The target is an MCM3-like winged helix domain-containing protein from Euteleostomi.

Target sequence: MFTTKTFKAGLLDAFKSAHAQSIAMPALMDALNKNNDSPFSPGEVKAALEFMEEANHIMVSENIVFLI

Starting nanobody, numbered sequentially along its chain: DVQLVESGGGLVQAGGSLRLSCAASGFTFSNYVMYWGRQAPGKGREWVSGINQDGSQKAYASSVKGRFTISRDNAKNTLYLQMNNLKPEDTALYYCVKLTFNDDYDDDDDGVYHYWGQGTQVTVSS

Backbone model:
Amino acid sequence: MFTTKTFKAGLLDAFKSAHAQSIAMPALMDALNKNNDSPFSPGEVKAALEFMEEANHIMVSENIVFLI
Amino acid sequence: DVQLVESGGGLVQAGGSLRLSCAASGFTFSNYVMYWGRQAPGKGREWVSGINQDGSQKAYASSVKGRFTISRDNAKNTLYLQMNNLKPEDTALYYCVKLTFNDDYDDDDDGVYHYWGQGTQVTVSS
């Protein structure tokens, strides 16, 4: 079971490494799992993104994730 | 210095329309994703919409999707929000927002800084 804090750190690292404030979902999934020995499942990512959006850390639209 | 100056707010009846503008200066506008946020009286800030650098990708809060349209004109360093079919619950102070990464990132920080304008008041009467 992953924590919101662990996912949030990985999310911010993905945006920072891409030098971007928005990223397409497939690229985000690749970035989150690239350096992770215990990669997130699609269901875990979906649930975490929903939580992060509800907590005002991201906005999701048409498979694009905007950092806010 | 970053400056974000919102305008176009006002008093409008429910069902009406308004167009907000945000004049940006002090940074290369076209290099940044831009956002609209709002804060209703007695409530926390709420994100409304975002738009990427060339305007090809846009995001909306579910409460405004289909009614609000974000756009930008990079030649004029201006961000826009077209608000149609306004409802009393849209009453709020509306802010233009710029985000940048926090170079002093640590474990307890969001890793970002938000620059907020002064806001423009939108009041929707029933």

All structures and binding effects here come from computational prediction, not from laboratory experiments.

## Positions 51 and 101

Problem: Is the interaction with the target likely to be reinforced by I51K/F101E?

Solution: No, it is likely undermined, and the parent sequence stays. The binder's Ile51 only grazes target Phe66, but Phe101 in CDR3 lies against target Phe15, Lys16 and Leu67. The variant has no reliable binding pose. A charge on that largely hydrophobic patch may be costly, though Lys51 could also be responsible.

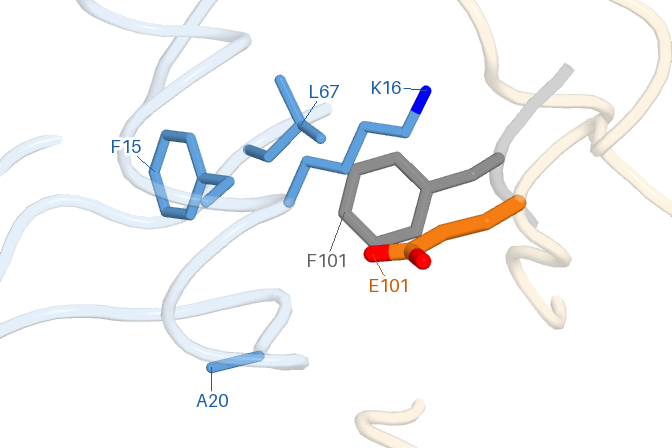
F101E beside target Phe15, Lys16, Ala20 and Leu67, with the old side chain gray, the new one orange and the target's residues blue. These views use one predicted model apiece and draw its polar contacts as dashes; the discussion ignores those that don't recur across predictions.

## Position 59

Problem: Does A59G undermine what the parent sequence already does well against the target?

Solution: No, it is predicted to keep pace, though it is not adopted. Ala59 in CDR2 rests on target Met59 and Phe66, which glycine only brushes. A backbone hydrogen bond to target Ser61 passes from binder Lys58 to Tyr60, and binder Asp108 loses its salt bridge to target Lys5. Neither that bridge nor the methyl group seems essential.

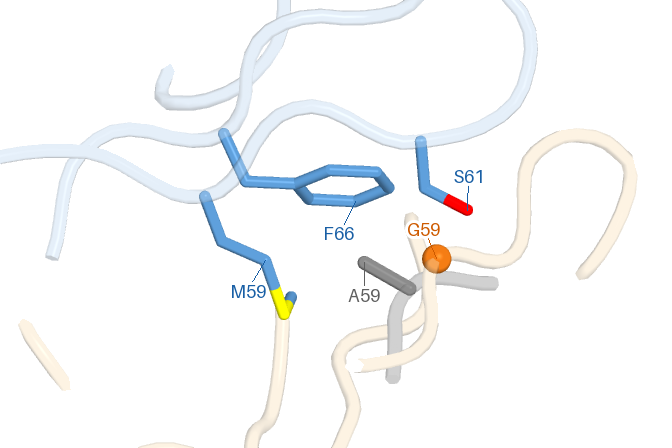
A59G near target Met59, Ser61 and Phe66.

## Positions 33, 50 and 57

Problem: Which direction does predicted binding move with V33Q/G50L/Q57R?

Solution: Upward, and this becomes the parent sequence. In CDR1, Gln33 gives up valine's contact with target Phe66 but adds hydrogen bonds to the backbone of target Gln21 and Leu67. In CDR2, Leu50 packs against Phe66, which glycine hardly reached. Arg57 keeps the contact with target Ile64, adds Phe66 and hydrogen-bonds to Ser22. The longer side chains plausibly outweigh a few contacts lost nearby, but their contributions cannot be separated.

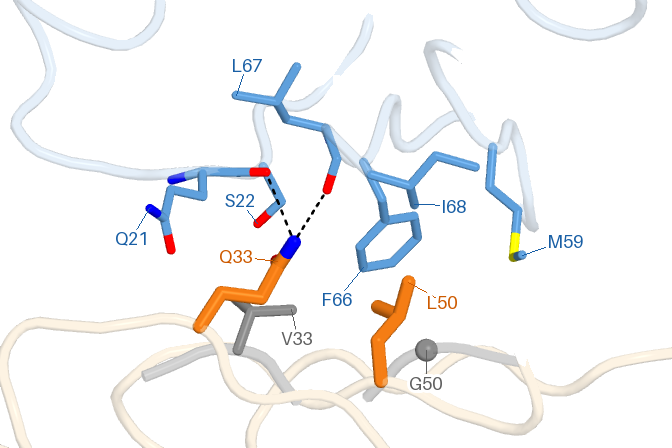
V33Q and G50L with target Gln21, Ser22, Met59, Phe66, Leu67 and Ile68.

## Position 50

Problem: Is the L50Y variant predicted to improve on the parent sequence?

Solution: No, it is a large step backward, so leucine stays. Leu50 sits against target Phe66, whereas with tyrosine no dependable pose emerges. The rigid ring is probably too large for the space between the two proteins.

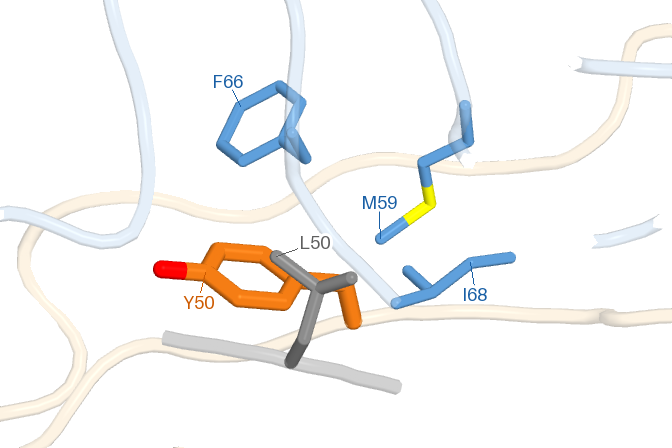
L50Y beside target Met59, Phe66 and Ile68.

## Positions 101 and 110

Problem: Would ordering F101Y/D110E be expected to give me a better binder than I have now?

Solution: No, an equivalent one is predicted, and the parent sequence stands. In CDR3, Tyr101 retains phenylalanine's contacts with target Phe15, Lys16 and Leu67, loses Leu12 and hydrogen-bonds to the Ala20 backbone. Glu110 drops aspartate's salt bridge to target Lys8. The changes may offset each other, or each may matter little.

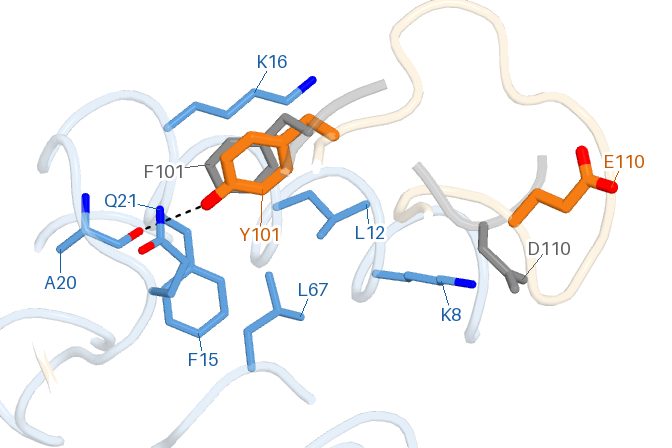
F101Y and D110E with target Lys8, Leu12, Phe15, Lys16, Ala20 and Leu67.

## Positions 33 and 53

Problem: Does Q33N/Q53N weaken the predicted interaction between binder and target?

Solution: Yes, severely, and both changes are discarded. Binder Gln33 bonds to the backbone of target Gln21 and Leu67, and Gln53 in CDR2 to that of target His19. The variant has no credible pose. Asparagine offers the same amide on a chain one carbon shorter, so reach may matter at one or both sites.

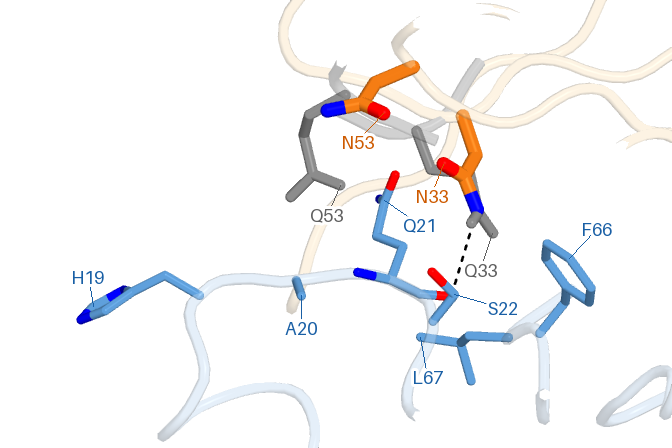
Q33N and Q53N near target His19, Gln21, Phe66 and Leu67.

## Positions 99 and 100

Problem: Is L99R/T100L likely to reinforce the interaction with the target?

Solution: Yes, it is likely reinforced greatly, giving a new parent sequence. In CDR3, Leu99 touches target Gln21, Leu67 and Ile68. Arg99 keeps Leu67 and hydrogen-bonds to the backbone of Ile68, the last residue of this target chain, where a positive charge may be welcome. Thr100 skims Gln21, while Leu100 makes no lasting contact.

The pose also shifts: binder Gln33 loses its hydrogen bonds to target Gln21, Gln53 gains one, and framework Trp47 regains target Asn56. Either change could drive this rearrangement.

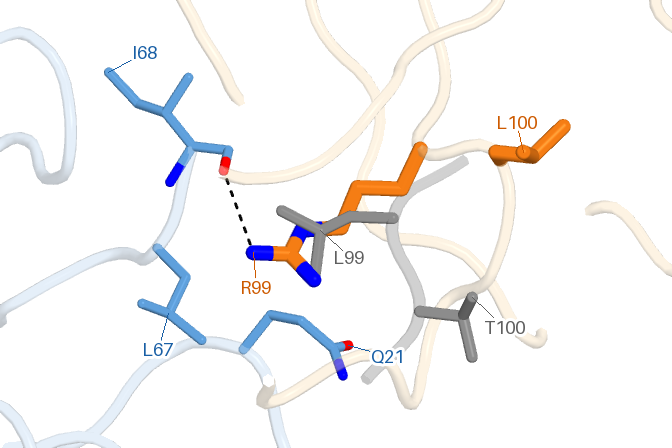
L99R and T100L with target Gln21, Leu67 and Ile68.

## Position 50

Problem: Does L50V undermine what the parent sequence already does well?

Solution: No, it is predicted to build on it, and Val50 is carried forward. Both side chains lie against target Met59 and Phe66. Elsewhere, binder Gln33 recovers its bond to the target's Gln21 backbone, and binder Asp107 forms a salt bridge with target Lys8. The more compact valine may let the surrounding loops settle better.

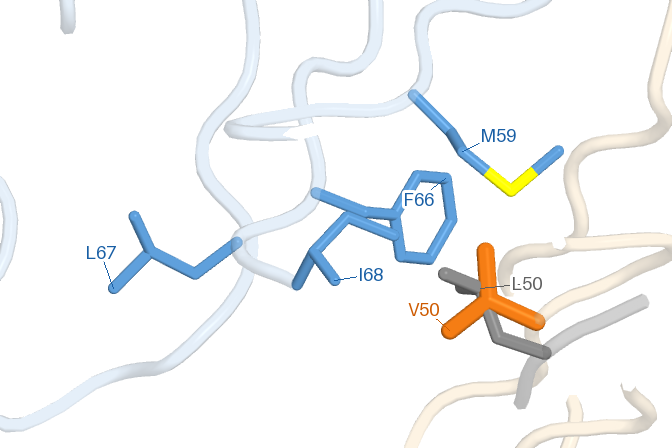
L50V beside target Met59, Phe66, Leu67 and Ile68.

## Position 35

Problem: Which way does modelled binding move with Y35H?

Solution: Sharply downward, so tyrosine is kept. Tyr35 in CDR1 leans on target Ile68 and hydrogen-bonds to the Leu67 backbone. Histidine preserves only the packing, probably because it is too short to make the bond. The links from binder Gln33 to the target's Gln21 backbone and from binder Asp107 to target Lys8 also disappear.

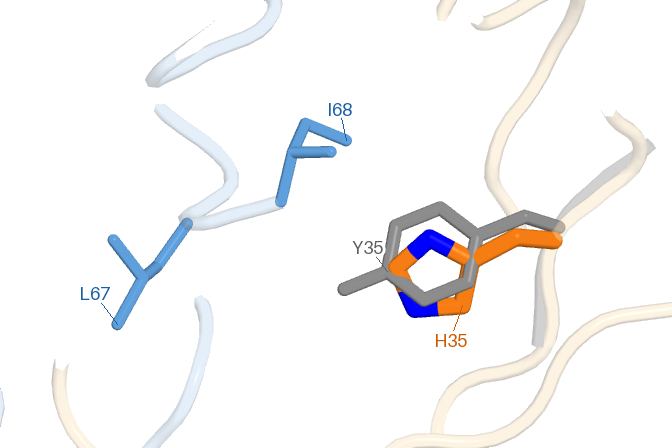
Y35H next to target Leu67 and Ile68.

## Position 105

Problem: Would you tell me whether Y105R is predicted to be an improvement on the parent sequence?

Solution: No, it is a major step backward and is not kept. In the parent, Tyr105 of CDR3 covers target Phe15, Lys16, Ala20 and Leu67, with hydrogen bonds to Gln21 and the Ala20 backbone. Arginine merely grazes target Leu12, and binder Asp107 loses its contacts too. A flexible, positive side chain seems a poor substitute for a ring on this greasy patch beside a lysine.

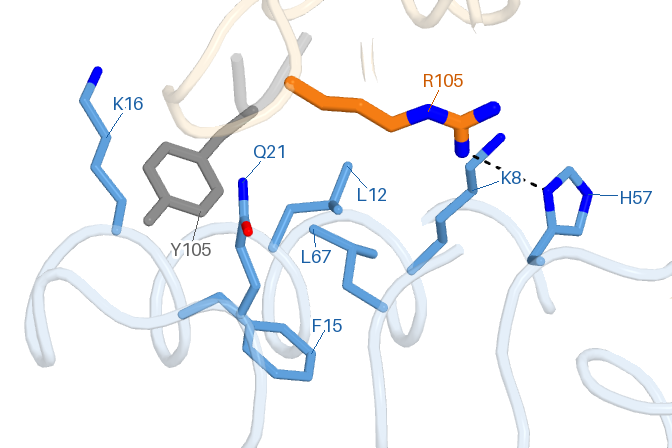
Y105R with target Lys8, Leu12, Phe15, Lys16, Gln21 and Leu67.

## Positions 102 and 106

Problem: If I order N102Y/D106E, should I expect a better binder?

Solution: No, a worse one is predicted, so the parent sequence remains. Asn102 in CDR3 nestles against target Gln21 and bonds to it through its own backbone. Tyrosine keeps the bond but not the packing. Binder Asp106 scarcely meets target Leu12, and Glu106 has no stable contact. The poorer fit at Gln21 is a plausible but unproven cause.

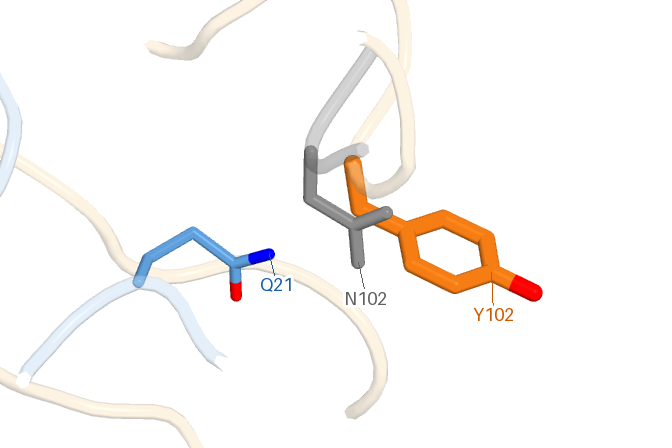
N102Y beside target Gln21.

## Positions 58 and 102

Problem: Does K58Y/N102Y weaken the modelled interaction?

Solution: Yes, greatly, and neither change is retained. Lys58 in CDR2 only brushes target Ser61 and Phe66, while Tyr58 makes a backbone hydrogen bond to Ser61. However, Tyr102 holds neither of asparagine's contacts with target Gln21, and binder Gln53 and Arg57 lose their bonds to target Gln21 and Ser22. Both variants carrying N102Y decline, which casts suspicion on it without isolating it.

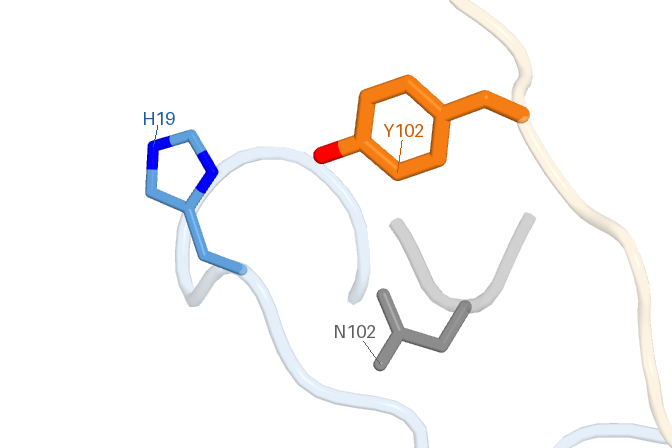
N102Y near target His19, with the old binder laid onto the new pose.

## Positions 33 and 114

Problem: Is the interaction likely to be reinforced by Q33W/H114I?

Solution: No, it is likely undermined badly, and the parent sequence stays. Binder Gln33 bridges the backbone of target Gln21 and Leu67, and His114 in CDR3 rests on target Ile68. The variant yields no trustworthy pose. Bulky tryptophan cannot reproduce the amide's pair of bonds, although Ile114 may share the blame.

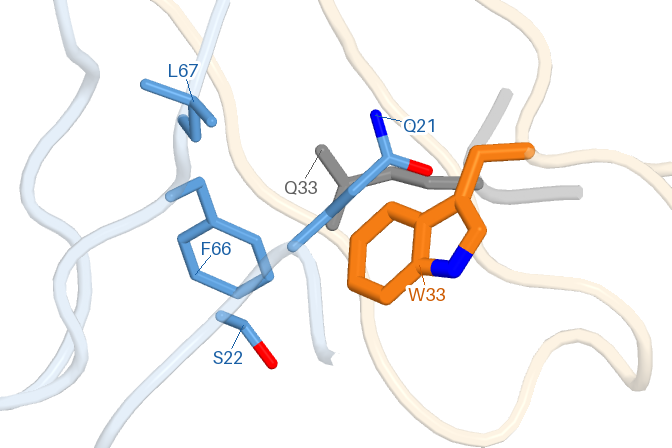
Q33W among target Gln21, Ser22, Phe66 and Leu67.

## Positions 99, 105 and 108

Problem: Does R99S/Y105V/D108G undermine the parent sequence's strengths against the target?

Solution: Yes, it is predicted to undermine them severely and is set aside. In CDR3, Ser99 trades arginine's hold on target Leu67 and Ile68 for a bond to Gln21. Val105 keeps none of tyrosine's contacts, and position 108 has no steady partner either way. Binder Phe101 moves onto target Phe15 and Lys16, apparently without making up for the two large side chains removed.

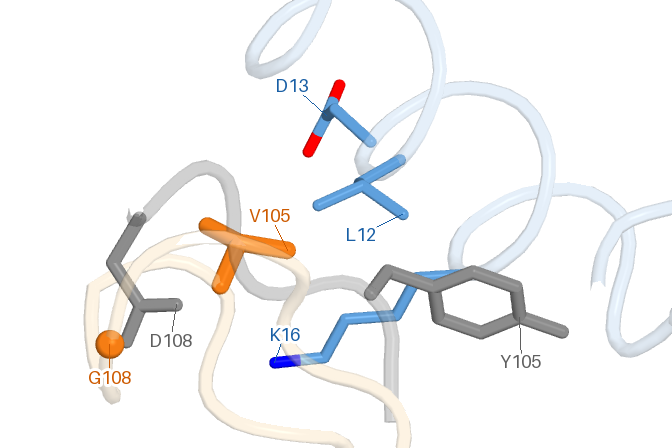
Y105V and D108G near target Leu12, Asp13 and Lys16, with the old binder laid onto the new pose.

## Position 50

Problem: In which direction does computed binding move with V50G?

Solution: Steeply downward, so valine remains. Val50 packs against target Met59 and Phe66, and without it no convincing pose is found. Glycine probably leaves a cavity. The starting design docks with Gly50, so the need for a side chain here seems to depend on the other changes and the shifted pose.

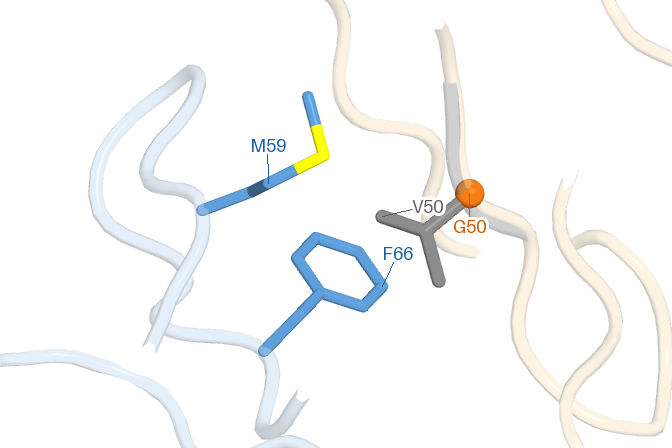
V50G near target Met59 and Phe66, with the variant laid onto the earlier design's pose.

## Positions 35 and 50

Problem: Is Y35L/V50F predicted to be an improvement on the parent sequence?

Solution: No, it is a long step backward and is dropped. Binder Tyr35 and Val50 together engage target Met59, Phe66, Leu67 and Ile68, whereas the variant has no reliable pose. Leucine cannot make tyrosine's hydrogen bond, and phenylalanine may crowd position 50, echoing Y35H and L50Y respectively.

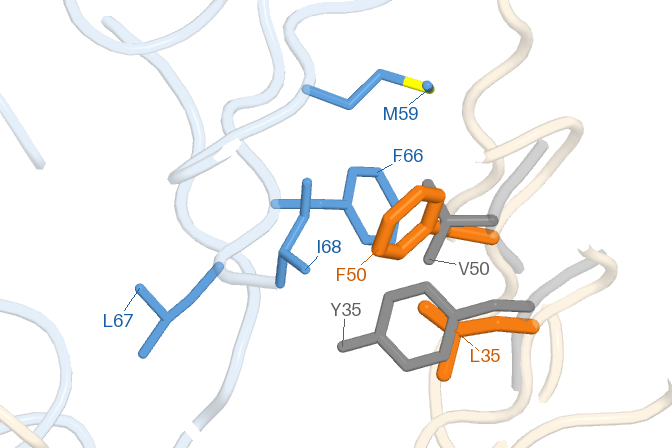
V50F and Y35L with target Met59, Phe66, Leu67 and Ile68.

## Positions 33, 58 and 105

Problem: Would ordering Q33V/K58L/Y105D be expected to give me a better binder?

Solution: No, a far worse one is predicted, leaving the parent sequence in place. No dependable pose emerges. Binder Lys58 has little contact to lose, but Val33 lacks the amide that bonds to target Gln21 and Leu67, and Asp105 swaps the ring over target Phe15 for a small charge. Those two are the likelier causes.

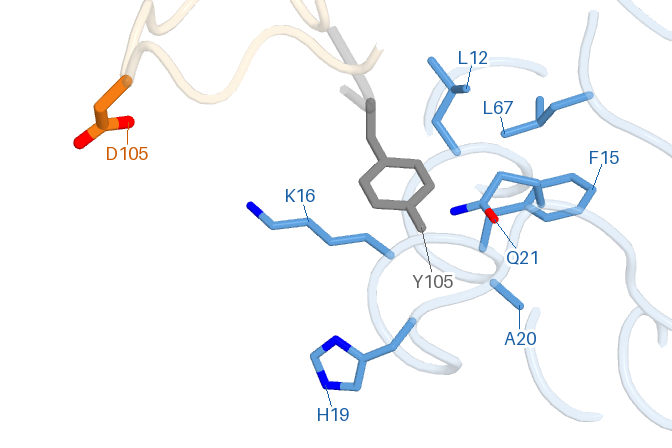
Y105D near target Phe15, Lys16, Ala20, Gln21 and Leu67, with the variant laid onto the earlier design's pose.

## Positions 50, 57 and 99

Problem: Does V50P/R57K/R99K weaken the predicted interaction with the target?

Solution: Yes, by a wide margin, so it is not adopted. Binder Pro50 still touches target Met59 and Phe66. Lys57 keeps target Ile64 and Phe66 but loses arginine's bonds to Ser22, while Lys99 leaves target Leu67 and Ile68 for Gln21. Both charges are conserved, so arginine's reach and hydrogen-bonding geometry may matter, though proline could also distort the binder's strand.

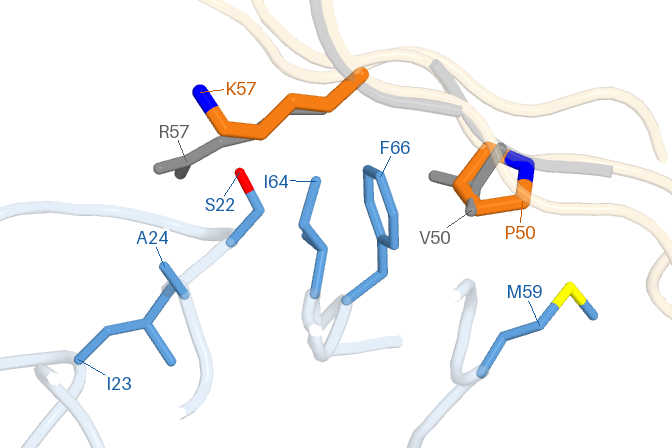
R57K and V50P with target Ser22, Ala24, Met59, Ile64 and Phe66.

## What the predictions favor

The best design carries V33Q/G50V/Q57R/L99R/T100L. It has a confidently modelled interface and is predicted to bind far better than the start.

Final sequence: DVQLVESGGGLVQAGGSLRLSCAASGFTFSNYQMYWGRQAPGKGREWVSVINQDGSRKAYASSVKGRFTISRDNAKNTLYLQMNNLKPEDTALYYCVKRLFNDDYDDDDDGVYHYWGQGTQVTVSS

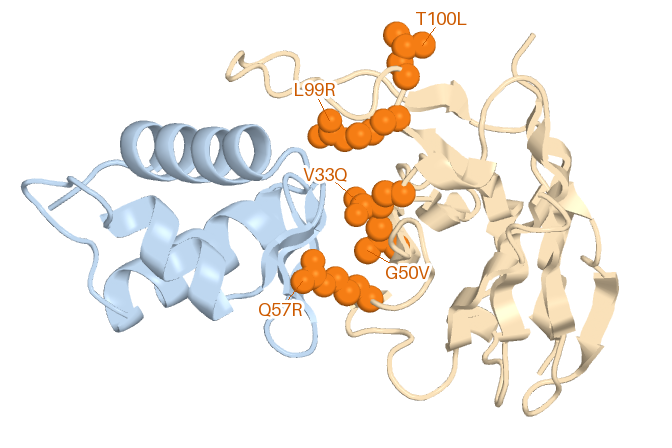
The whole final complex, with the target pale blue, the binder pale orange and the side chains that differ from the start as orange spheres.

The predictions favor a binder that covers the target's hydrophobic Met59, Phe66, Leu67 and Ile68 while hydrogen-bonding to the exposed backbone nearby. The clearest evidence supports three binder residues: a compact valine at 50 against Met59 and Phe66, Tyr35 reaching the Leu67 backbone, and Tyr105 covering the patch around Phe15.

Combined changes also support long polar side chains: Gln33 bridging target Gln21 and Leu67, Arg57 at target Ser22, and Arg99 at target Ile68. Binder Gln53 and Asn102 flank target Gln21, Trp47 and His114 flank target Ile68, and Asp107 pairs with target Lys8.

The predictions argue against aromatic bulk or glycine at binder position 50 in this pose, charge at 105, and shorter side chains at 35. More tentatively, they disfavor replacing Gln33 or Asn102, or exchanging Arg57 and Arg99 for lysine.